Side-chain changes in a minibinder against a Moraxellaceae DUF4252 protein

The starting design was a 65-residue minibinder that laid two helices against a DUF4252 domain-containing protein from Moraxellaceae.

Target sequence: MMKKIYISLLFLSGFSGQVYSAEIDQATANRFISNFYQAIHKHDMTTVSKMMDDKVTIKIVLAETTPQQTFTLTKVDYLQQWKAIWRFASDEKYELKNVKVNTLNGLAVVSLQGKQNRVFFGKKTVQENDLNIMLNNDQNRLKIVAINSNTKLG

Starting binder sequence: MIEQIKKVLDDIAKEYGVPIYFYKTDDGVVVKIDADKNDPNYRKIRSDLFVLAMMLNLDLKIESL

Here is the predicted structure of the unmutated complex.
Amino acid sequence: MMKKIYISLLFLSGFSGQVYSAEIDQATANRFISNFYQAIHKHDMTTVSKMMDDKVTIKIVLAETTPQQTFTLTKVDYLQQWKAIWRFASDEKYELKNVKVNTLNGLAVVSLQGKQNRVFFGKKTVQENDLNIMLNNDQNRLKIVAINSNTKLG
Amino acid sequence: MIEQIKKVLDDIAKEYGVPIYFYKTDDGVVVKIDADKNDPNYRKIRSDLFVLAMMLNLDLKIESL
């Protein structure tokens, strides 16, 4: 499938004018992403926010809607959505699978499959995400600079 | 279900000090947030409503001042 090749070419074009001197291996990316979702599971807004660049871009595509719906969020919107989830949900369980990292110009592009189980108003809900998360090294600290999600609700 | 949603909207309105109105129309359900869409409290309420609509598979139209 040629989608990954085209996405890589777009990222190369978009980041050629910015130099980030970070080498991020698979183990480091795994620990960072695990720590991010652990902070989410613990409702630790401070840690979640600190792991994200203030100018992070978030794009969510709802794959099962007709027509397909796309939402672009700021960091503030994204954090507020987690706050809303924490307010209304119970029995939260978060699973991460197939975590793959590709290092490009000192940046990591991490792809993974996330499964989020929650209870909303007594109803079990499942959210499945195909995620691409871009990390950079900002003054020896890893930060999320982009999140792209293809999301199924079920 | 409708009564639960109304109670949640009342709780959200009380938390942010912003009136929220819930209307049934011929084409569906409308929620009006009585704040300007650039108001930080509007954005917080909109995010709460987005999560509710998404998780409960509700088709909500959201309006502002």
């Amino acid at each position: 499938m040629m989608k990954k090749i085209y996405i890589s070419l777009l990222f190369l074009s978009g980041f050629s004018g910015q130099v980030y001197s970070a080498e991020i291996d698979q183990a480091t990316a795994n620990r960072f992403i695990s720590n991010f979702y652990q902070a989410i599971h613990k409702h630790d807004m401070t840690t979640v926010s600190k792991m994200m660049d203030d100018k992070v871009t978030i794009k969510i595509v709802l794959a099962e809607t007709t027509p397909q719906q796309t939402f672009t969020l700021t960091k503030v919107d994204y954090l507020q959505q987690w706050k809303a989830i924490w307010r209304f949900a119970s029995d939260e369980k978060y699973e991460l699978k197939n975590v793959k990292v590709n290092t490009l110009n000192g940046l990591a592009v991490v792809s993974l499959q996330g499964k989020q189980n929650r209870v909303f108003f007594g109803k079990k809900t499942v959210q499945e995400n195909d995620l691409n998360i871009m990390l950079n090294n900002d003054q020896n600290r890893l930060k999320i600079v982009a999140i792209n999600s293809n999301t199924k609700l079920g | 279900m409708i009564e639960q949603i109304k109670k949640v909207l009342d709780d959200i309105a009380k938390e942010y000090g912003v009136p929220i109105y819930f209307y049934k129309t011929d084409d569906g359900v409308v929620v009006k947030i009585d704040a300007d869409k650039n108001d930080p409290n509007y954005r917080k309420i909109r995010s709460d409503l987005f999560v509710l609509a998404m998780m409960l598979n509700l088709d909500l139209k959201i309006e502002s001042l």

Binder helix 2 ran along the target helix spanning D77 to F88, meeting polar target residues D77, Q80 and R87 and hydrophobic ones such as F71, F88, F120, F121 and L153. Binder helix 1 lay alongside, reaching target Q80, R87, F88 and F121. Every structure and binding outcome here was computed from models of the complex, and none was measured. Each candidate was made from the best design so far, called the parent, and compared with it.

1. V8A shortened a helix 1 valine that rested against target F88 and F121. Provided V8A was present, the binder's hold on the target was predicted to tighten. Alanine still touched both rings, so a smaller side chain probably let the helix settle more comfortably against them. This candidate became the parent.

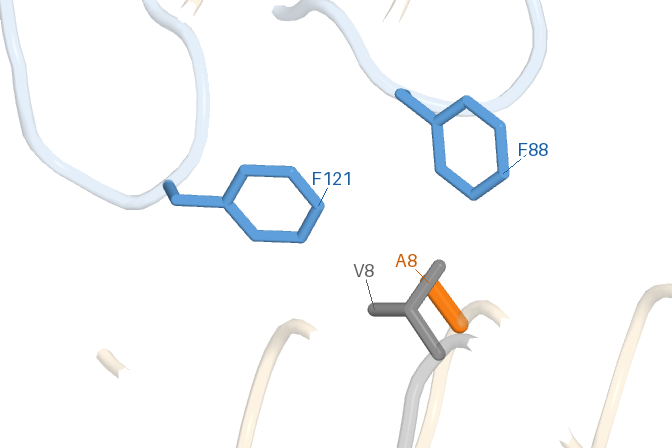
V8A beside target F88 and F121, with the old side chain in gray, the new one in orange and target residues in blue. Throughout, dashed lines are the polar contacts of just the one model drawn; the text goes by what most predictions agree on, which may be fewer bonds.

2. F50S removed a helix 2 ring that lay against target F71 and Q81. In the prediction, the F50S variant engaged the target less strongly than the parent did, and it was dropped. No reliable pose emerged, so contacts could not explain the loss; serine's small size or weak helix preference may have contributed.

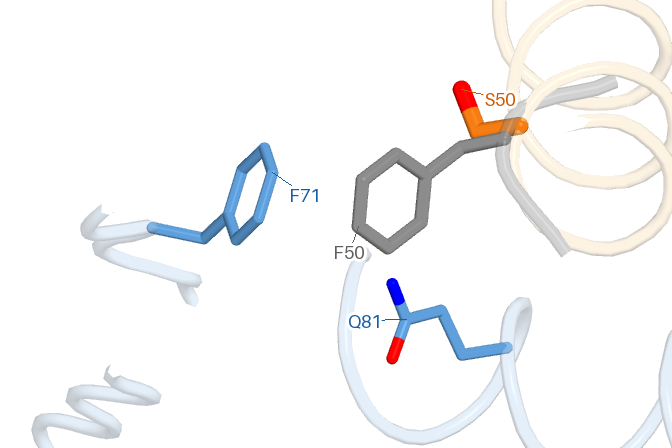
F50S with target F71 and Q81.

3. L52Y replaced a helix 2 leucine that touched target F88 and F121. Bottom line on L52Y: predicted binding essentially unaffected. Tyrosine kept those partners, reached target F120 and A84, and hydrogen-bonded to the A84 backbone. Losses elsewhere, including the salt bridge from binder R43 to target D77, may have offset the gains. Leucine stayed.

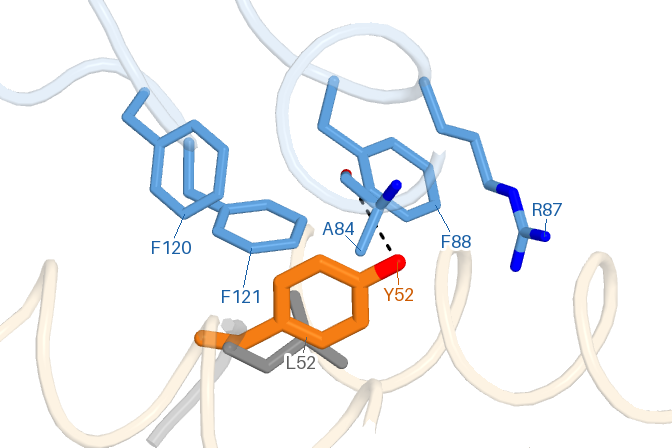
L52Y among target A84, R87, F88, F120 and F121.

4. D48E lengthened a helix 2 acid that, in this parent, hydrogen-bonded to target Q80 and touched A84. With D48E present, the modelled hold on the target tightened. Glutamate preserved both contacts and added a salt bridge to target R87, which also came against binder I12. The extra methylene probably brought the negative charge within easier reach of the arginine. The change was carried forward.

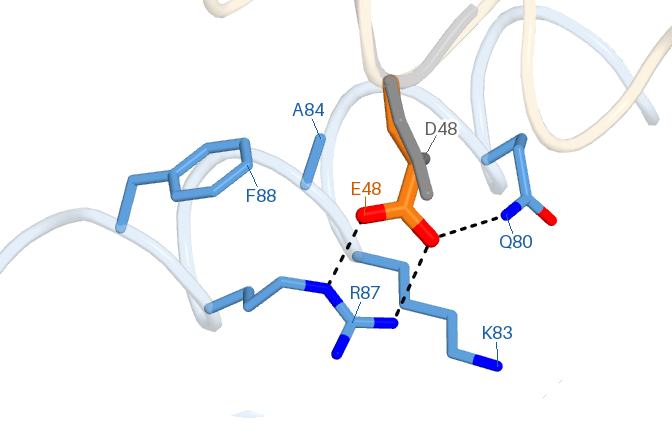
D48E with target Q80, K83, A84, R87 and F88.

5. K7R exchanged one positive side chain for another at a helix 1 site with no consistent target contact. The K7R variant was predicted to engage the target about as strongly as the parent did. Arginine found no lasting partner either, which likely explained the tie, and it was not kept.

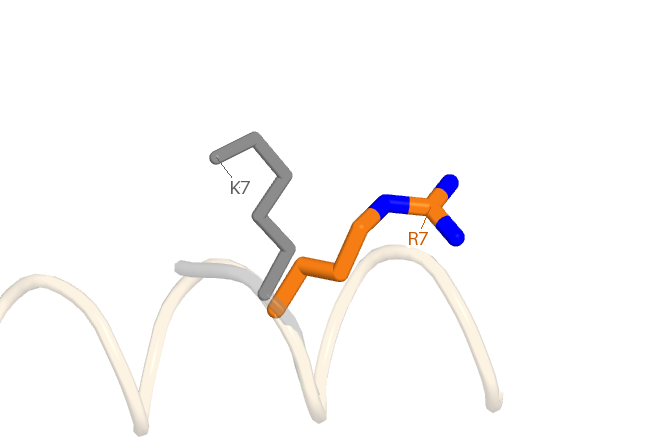
K7R, with no target residue near enough to draw.

6. L56F put a ring in place of a helix 2 leucine that leaned on target F121. Bottom line on L56F: poorer predicted binding. Phenylalanine still met F121, but binder I12 lost target R87, and binder Y16 lost a hydrogen bond to target K83. The bulkier residue may have shifted helix 1, and the parent stood.

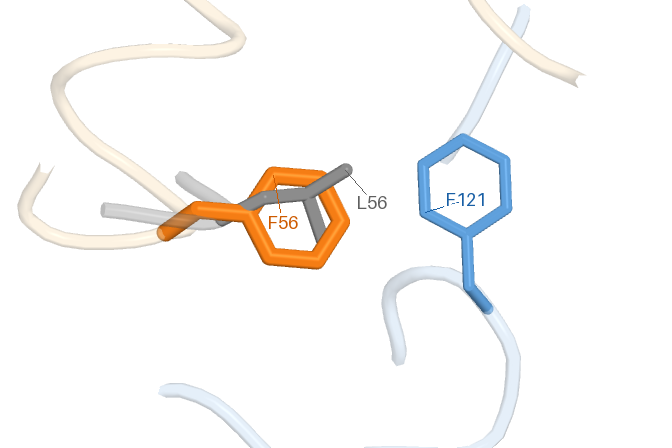
L56F next to target F121.

7. F50Q placed a polar amide where the helix 2 phenylalanine met target F71 and Q81. Provided F50Q was present, the binder's grip was expected to stay about the same. Glutamine only grazed Q81, suggesting that the ring's contacts were dispensable and that a side chain longer and more helix-friendly than serine could stand in. The parent was unchanged.

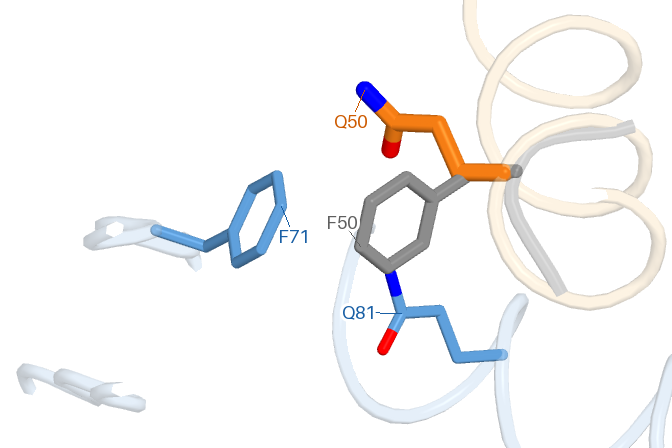
F50Q with target F71 and Q81.

8. S47I put a branched hydrophobic residue in place of a helix 2 serine that touched target Q80. The S47I variant engaged the target far more strongly in the model than the parent did. Isoleucine spread across target D77, Q80 and Q81. Even polar side chains have carbon-rich stems, and covering these probably filled space that serine had left open. This candidate became the parent.

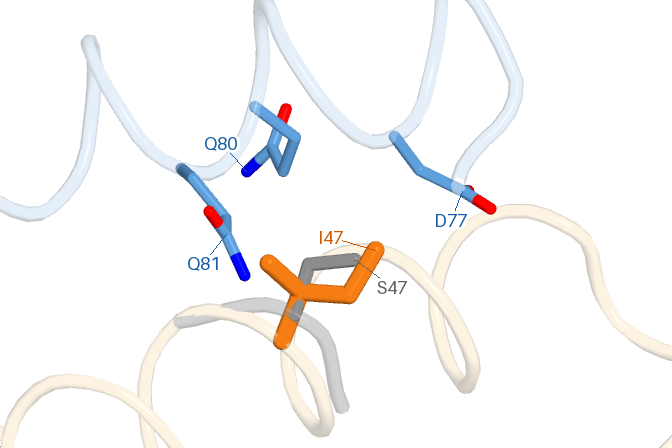
S47I with target D77, Q80 and Q81.

9. F50Y added a hydroxyl to the helix 2 ring, which now touched only target F71. Bottom line on F50Y: computed binding about the same. Tyrosine made no persistent target contact, again implying that the F71 contact contributed little. Phenylalanine remained.

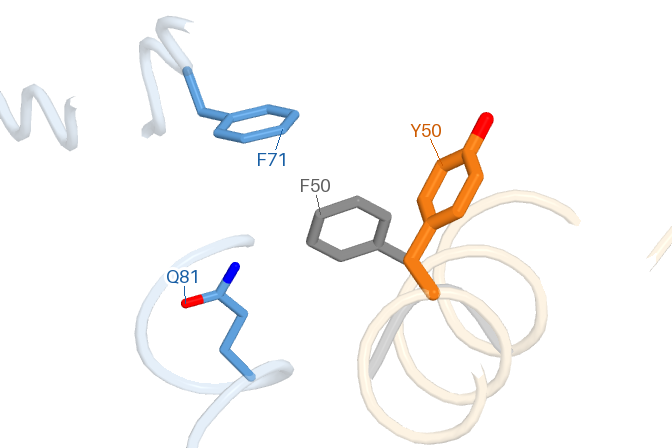
F50Y with target F71 and Q81.

10. E15L removed a helix 1 charge that formed salt bridges with target K83 and R87. With E15L present, the predicted hold loosened sharply. Leucine lay against R87 but could not pair with either positive charge, and the hydrogen bond from binder Y16 to target K83 also disappeared. Hydrophobic contact apparently could not replace charge pairing here, and the change was discarded.

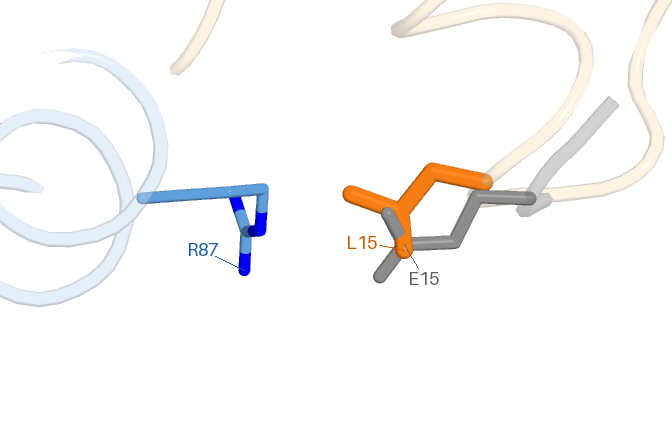
E15L beside target R87, with the old binder laid onto the new pose.

11. M1Y changed the binder's first residue, a loop methionine that brushed target F121. The M1Y variant was computed to engage the target less strongly than the parent did. Tyrosine's contact with F121 was similarly faint, leaving the decline unexplained. Methionine stayed.

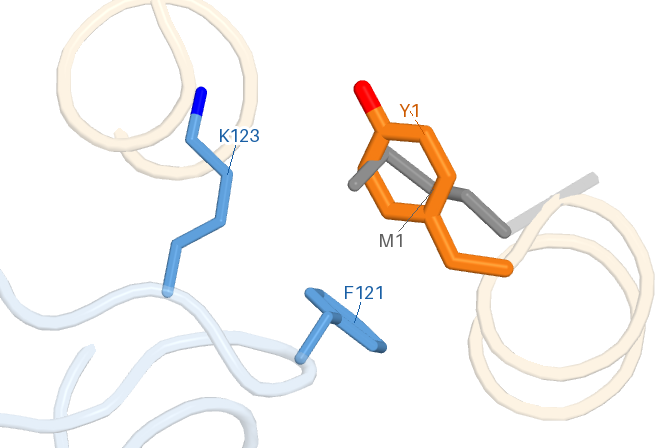
M1Y with target F121 and K123.

12. I12L moved the branch point of a helix 1 side chain nestled against target R87 and F88. Bottom line on I12L: improved predicted binding. Leucine kept the same partners, and binder E48 gained packing against target Q80, while some other contacts lapsed. These shifts gave no clear explanation, though leucine's shape or stronger helix preference may have helped. The change joined the parent.

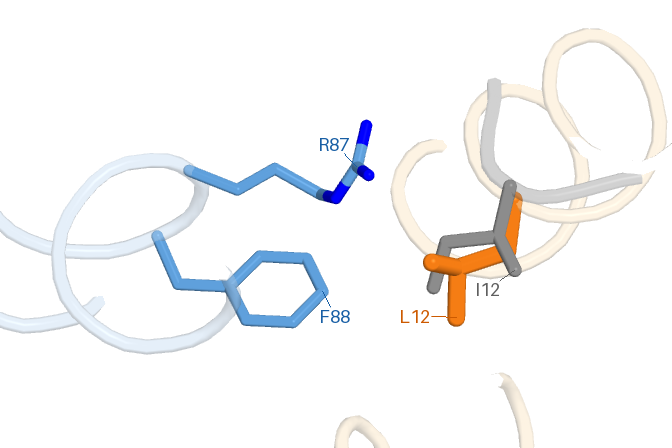
I12L with target R87 and F88.

13. K44S shortened a helix 2 lysine that lay against target Q80. Provided K44S was present, the binder's hold was predicted to loosen. Serine still touched Q80 and even hydrogen-bonded to it, so an added bond did not guarantee a gain. Lysine's long stem, charge or helix preference may have mattered more, and it was retained.

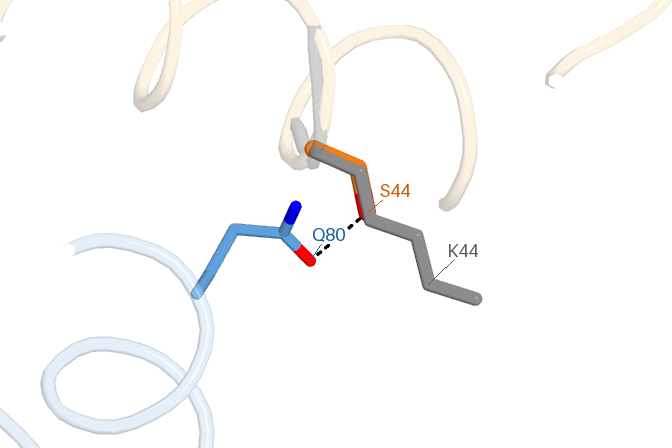
K44S next to target Q80.

14. M54A trimmed a helix 2 methionine that reached target L62 and L153. As modelled, the M54A variant engaged the target about as strongly as the parent did. Alanine merely skimmed L153, so the lost packing was probably of little value. The parent kept methionine.

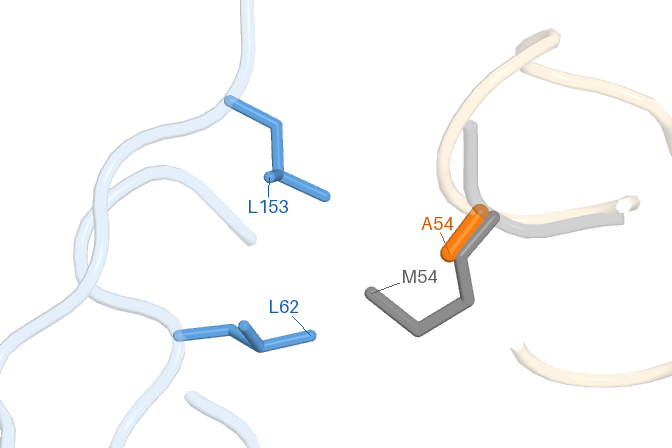
M54A with target L62 and L153.

15. N38T altered a binder loop residue that had no regular partner on the target. Bottom line on N38T: no appreciable shift in predicted binding. Threonine also stayed clear of the interface, the likely reason for the tie, and was not adopted.

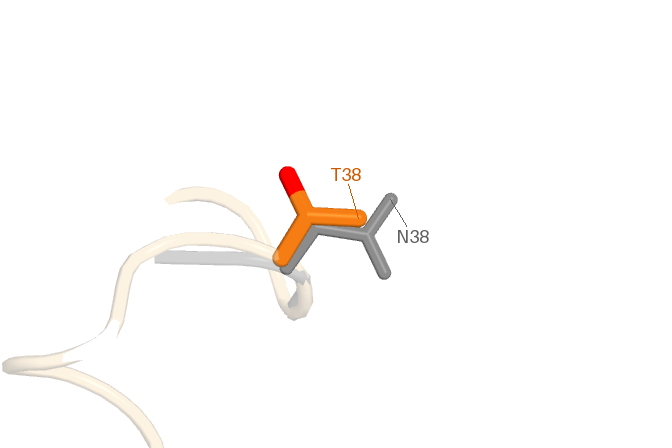
N38T, with no target residue close enough to show.

16. A8L enlarged the helix 1 alanine that sat against target F88. With A8L present, the computed hold loosened greatly. Leucine still touched F88, but binder L12 lost its contact with that ring. Together with alanine's advantage over valine, this suggested that bulk here propped the helix away from the target. Alanine stayed.

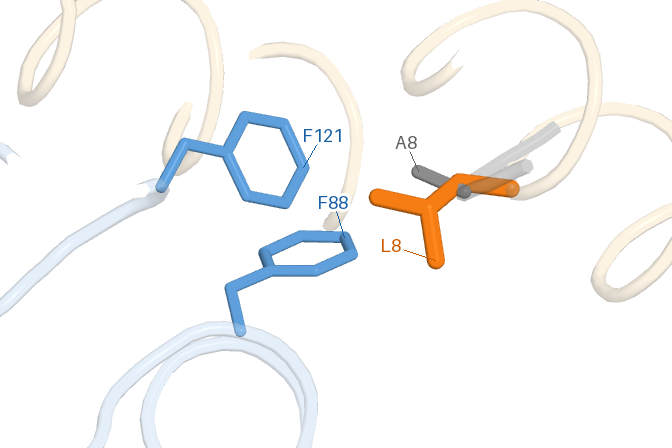
A8L with target F88 and F121.

17. Y42F removed the hydroxyl from a helix 2 tyrosine lacking any stable target contact. The Y42F variant was expected to engage the target about as strongly as the parent did. Phenylalanine likewise found no partner, so the hydroxyl seemed unimportant to the interface. The parent stood.

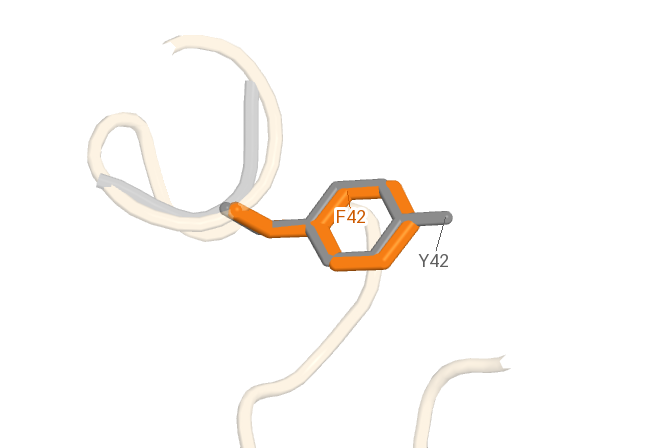
Y42F, with no target residue near enough to appear.

18. L52F introduced a ring where the helix 2 leucine met target F88 and F121. Bottom line on L52F: much poorer predicted binding, so leucine remained. Phenylalanine touched the same residues, while binder M55 moved from target L153 to T125. A rigid ring may have fitted awkwardly, a cost that tyrosine had perhaps repaid with its hydrogen bond, although that candidate had a different parent.

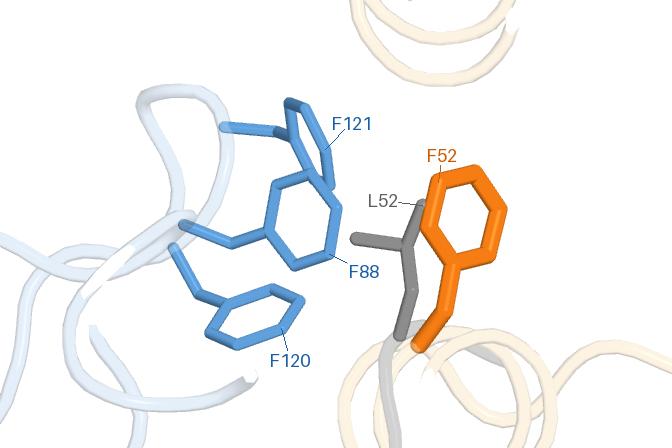
L52F among target F88, F120 and F121.

19. E48R reversed the charge of the helix 2 glutamate that hydrogen-bonded to target Q80, touched A84 and paired with R87. Provided E48R was present, the binder's hold was predicted to loosen severely, and the change was rejected. The pose was too uncertain to yield contacts, but a larger, positive side chain near target R87 plausibly turned attraction into repulsion.

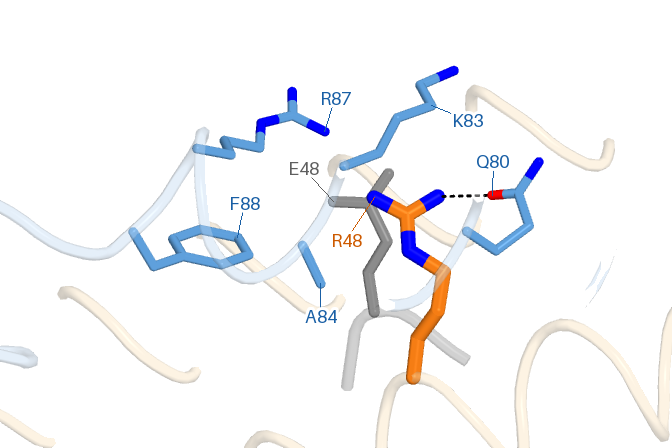
E48R with target Q80, K83, A84, R87 and F88.

The best design overall carried V8A+I12L+S47I+D48E. It was predicted to bind far better than the starting design, and its interface was modelled with confidence.

Final binder sequence: MIEQIKKALDDLAKEYGVPIYFYKTDDGVVVKIDADKNDPNYRKIRIELFVLAMMLNLDLKIESL

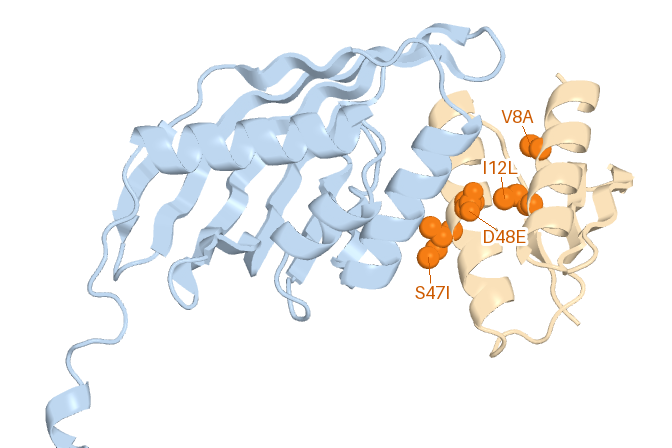
The whole final complex, with the target in pale blue, the binder in pale orange and side chains that differ from the start as orange spheres.

Against this target, the predictions favored closely fitted aliphatic side chains around target F88 and F121: a small alanine at binder position 8 and leucines at 12, 52 and 56. Along the target helix, they favored isoleucine at binder position 47 to cover target D77, Q80 and Q81, and lysine over serine at binder position 44. They also favored glutamates at binder positions 15 and 48, facing the positive patch of target K83 and R87.

Binder positions 7, 38, 42 and 54 tolerated the changes tried, and position 50 accepted glutamine or tyrosine but not serine. The predictions disfavored tyrosine at binder position 1 and phenylalanine at 56. They weighed most heavily against bulk at 8, phenylalanine at 52, and giving up the negative charge at 15 or reversing it at 48.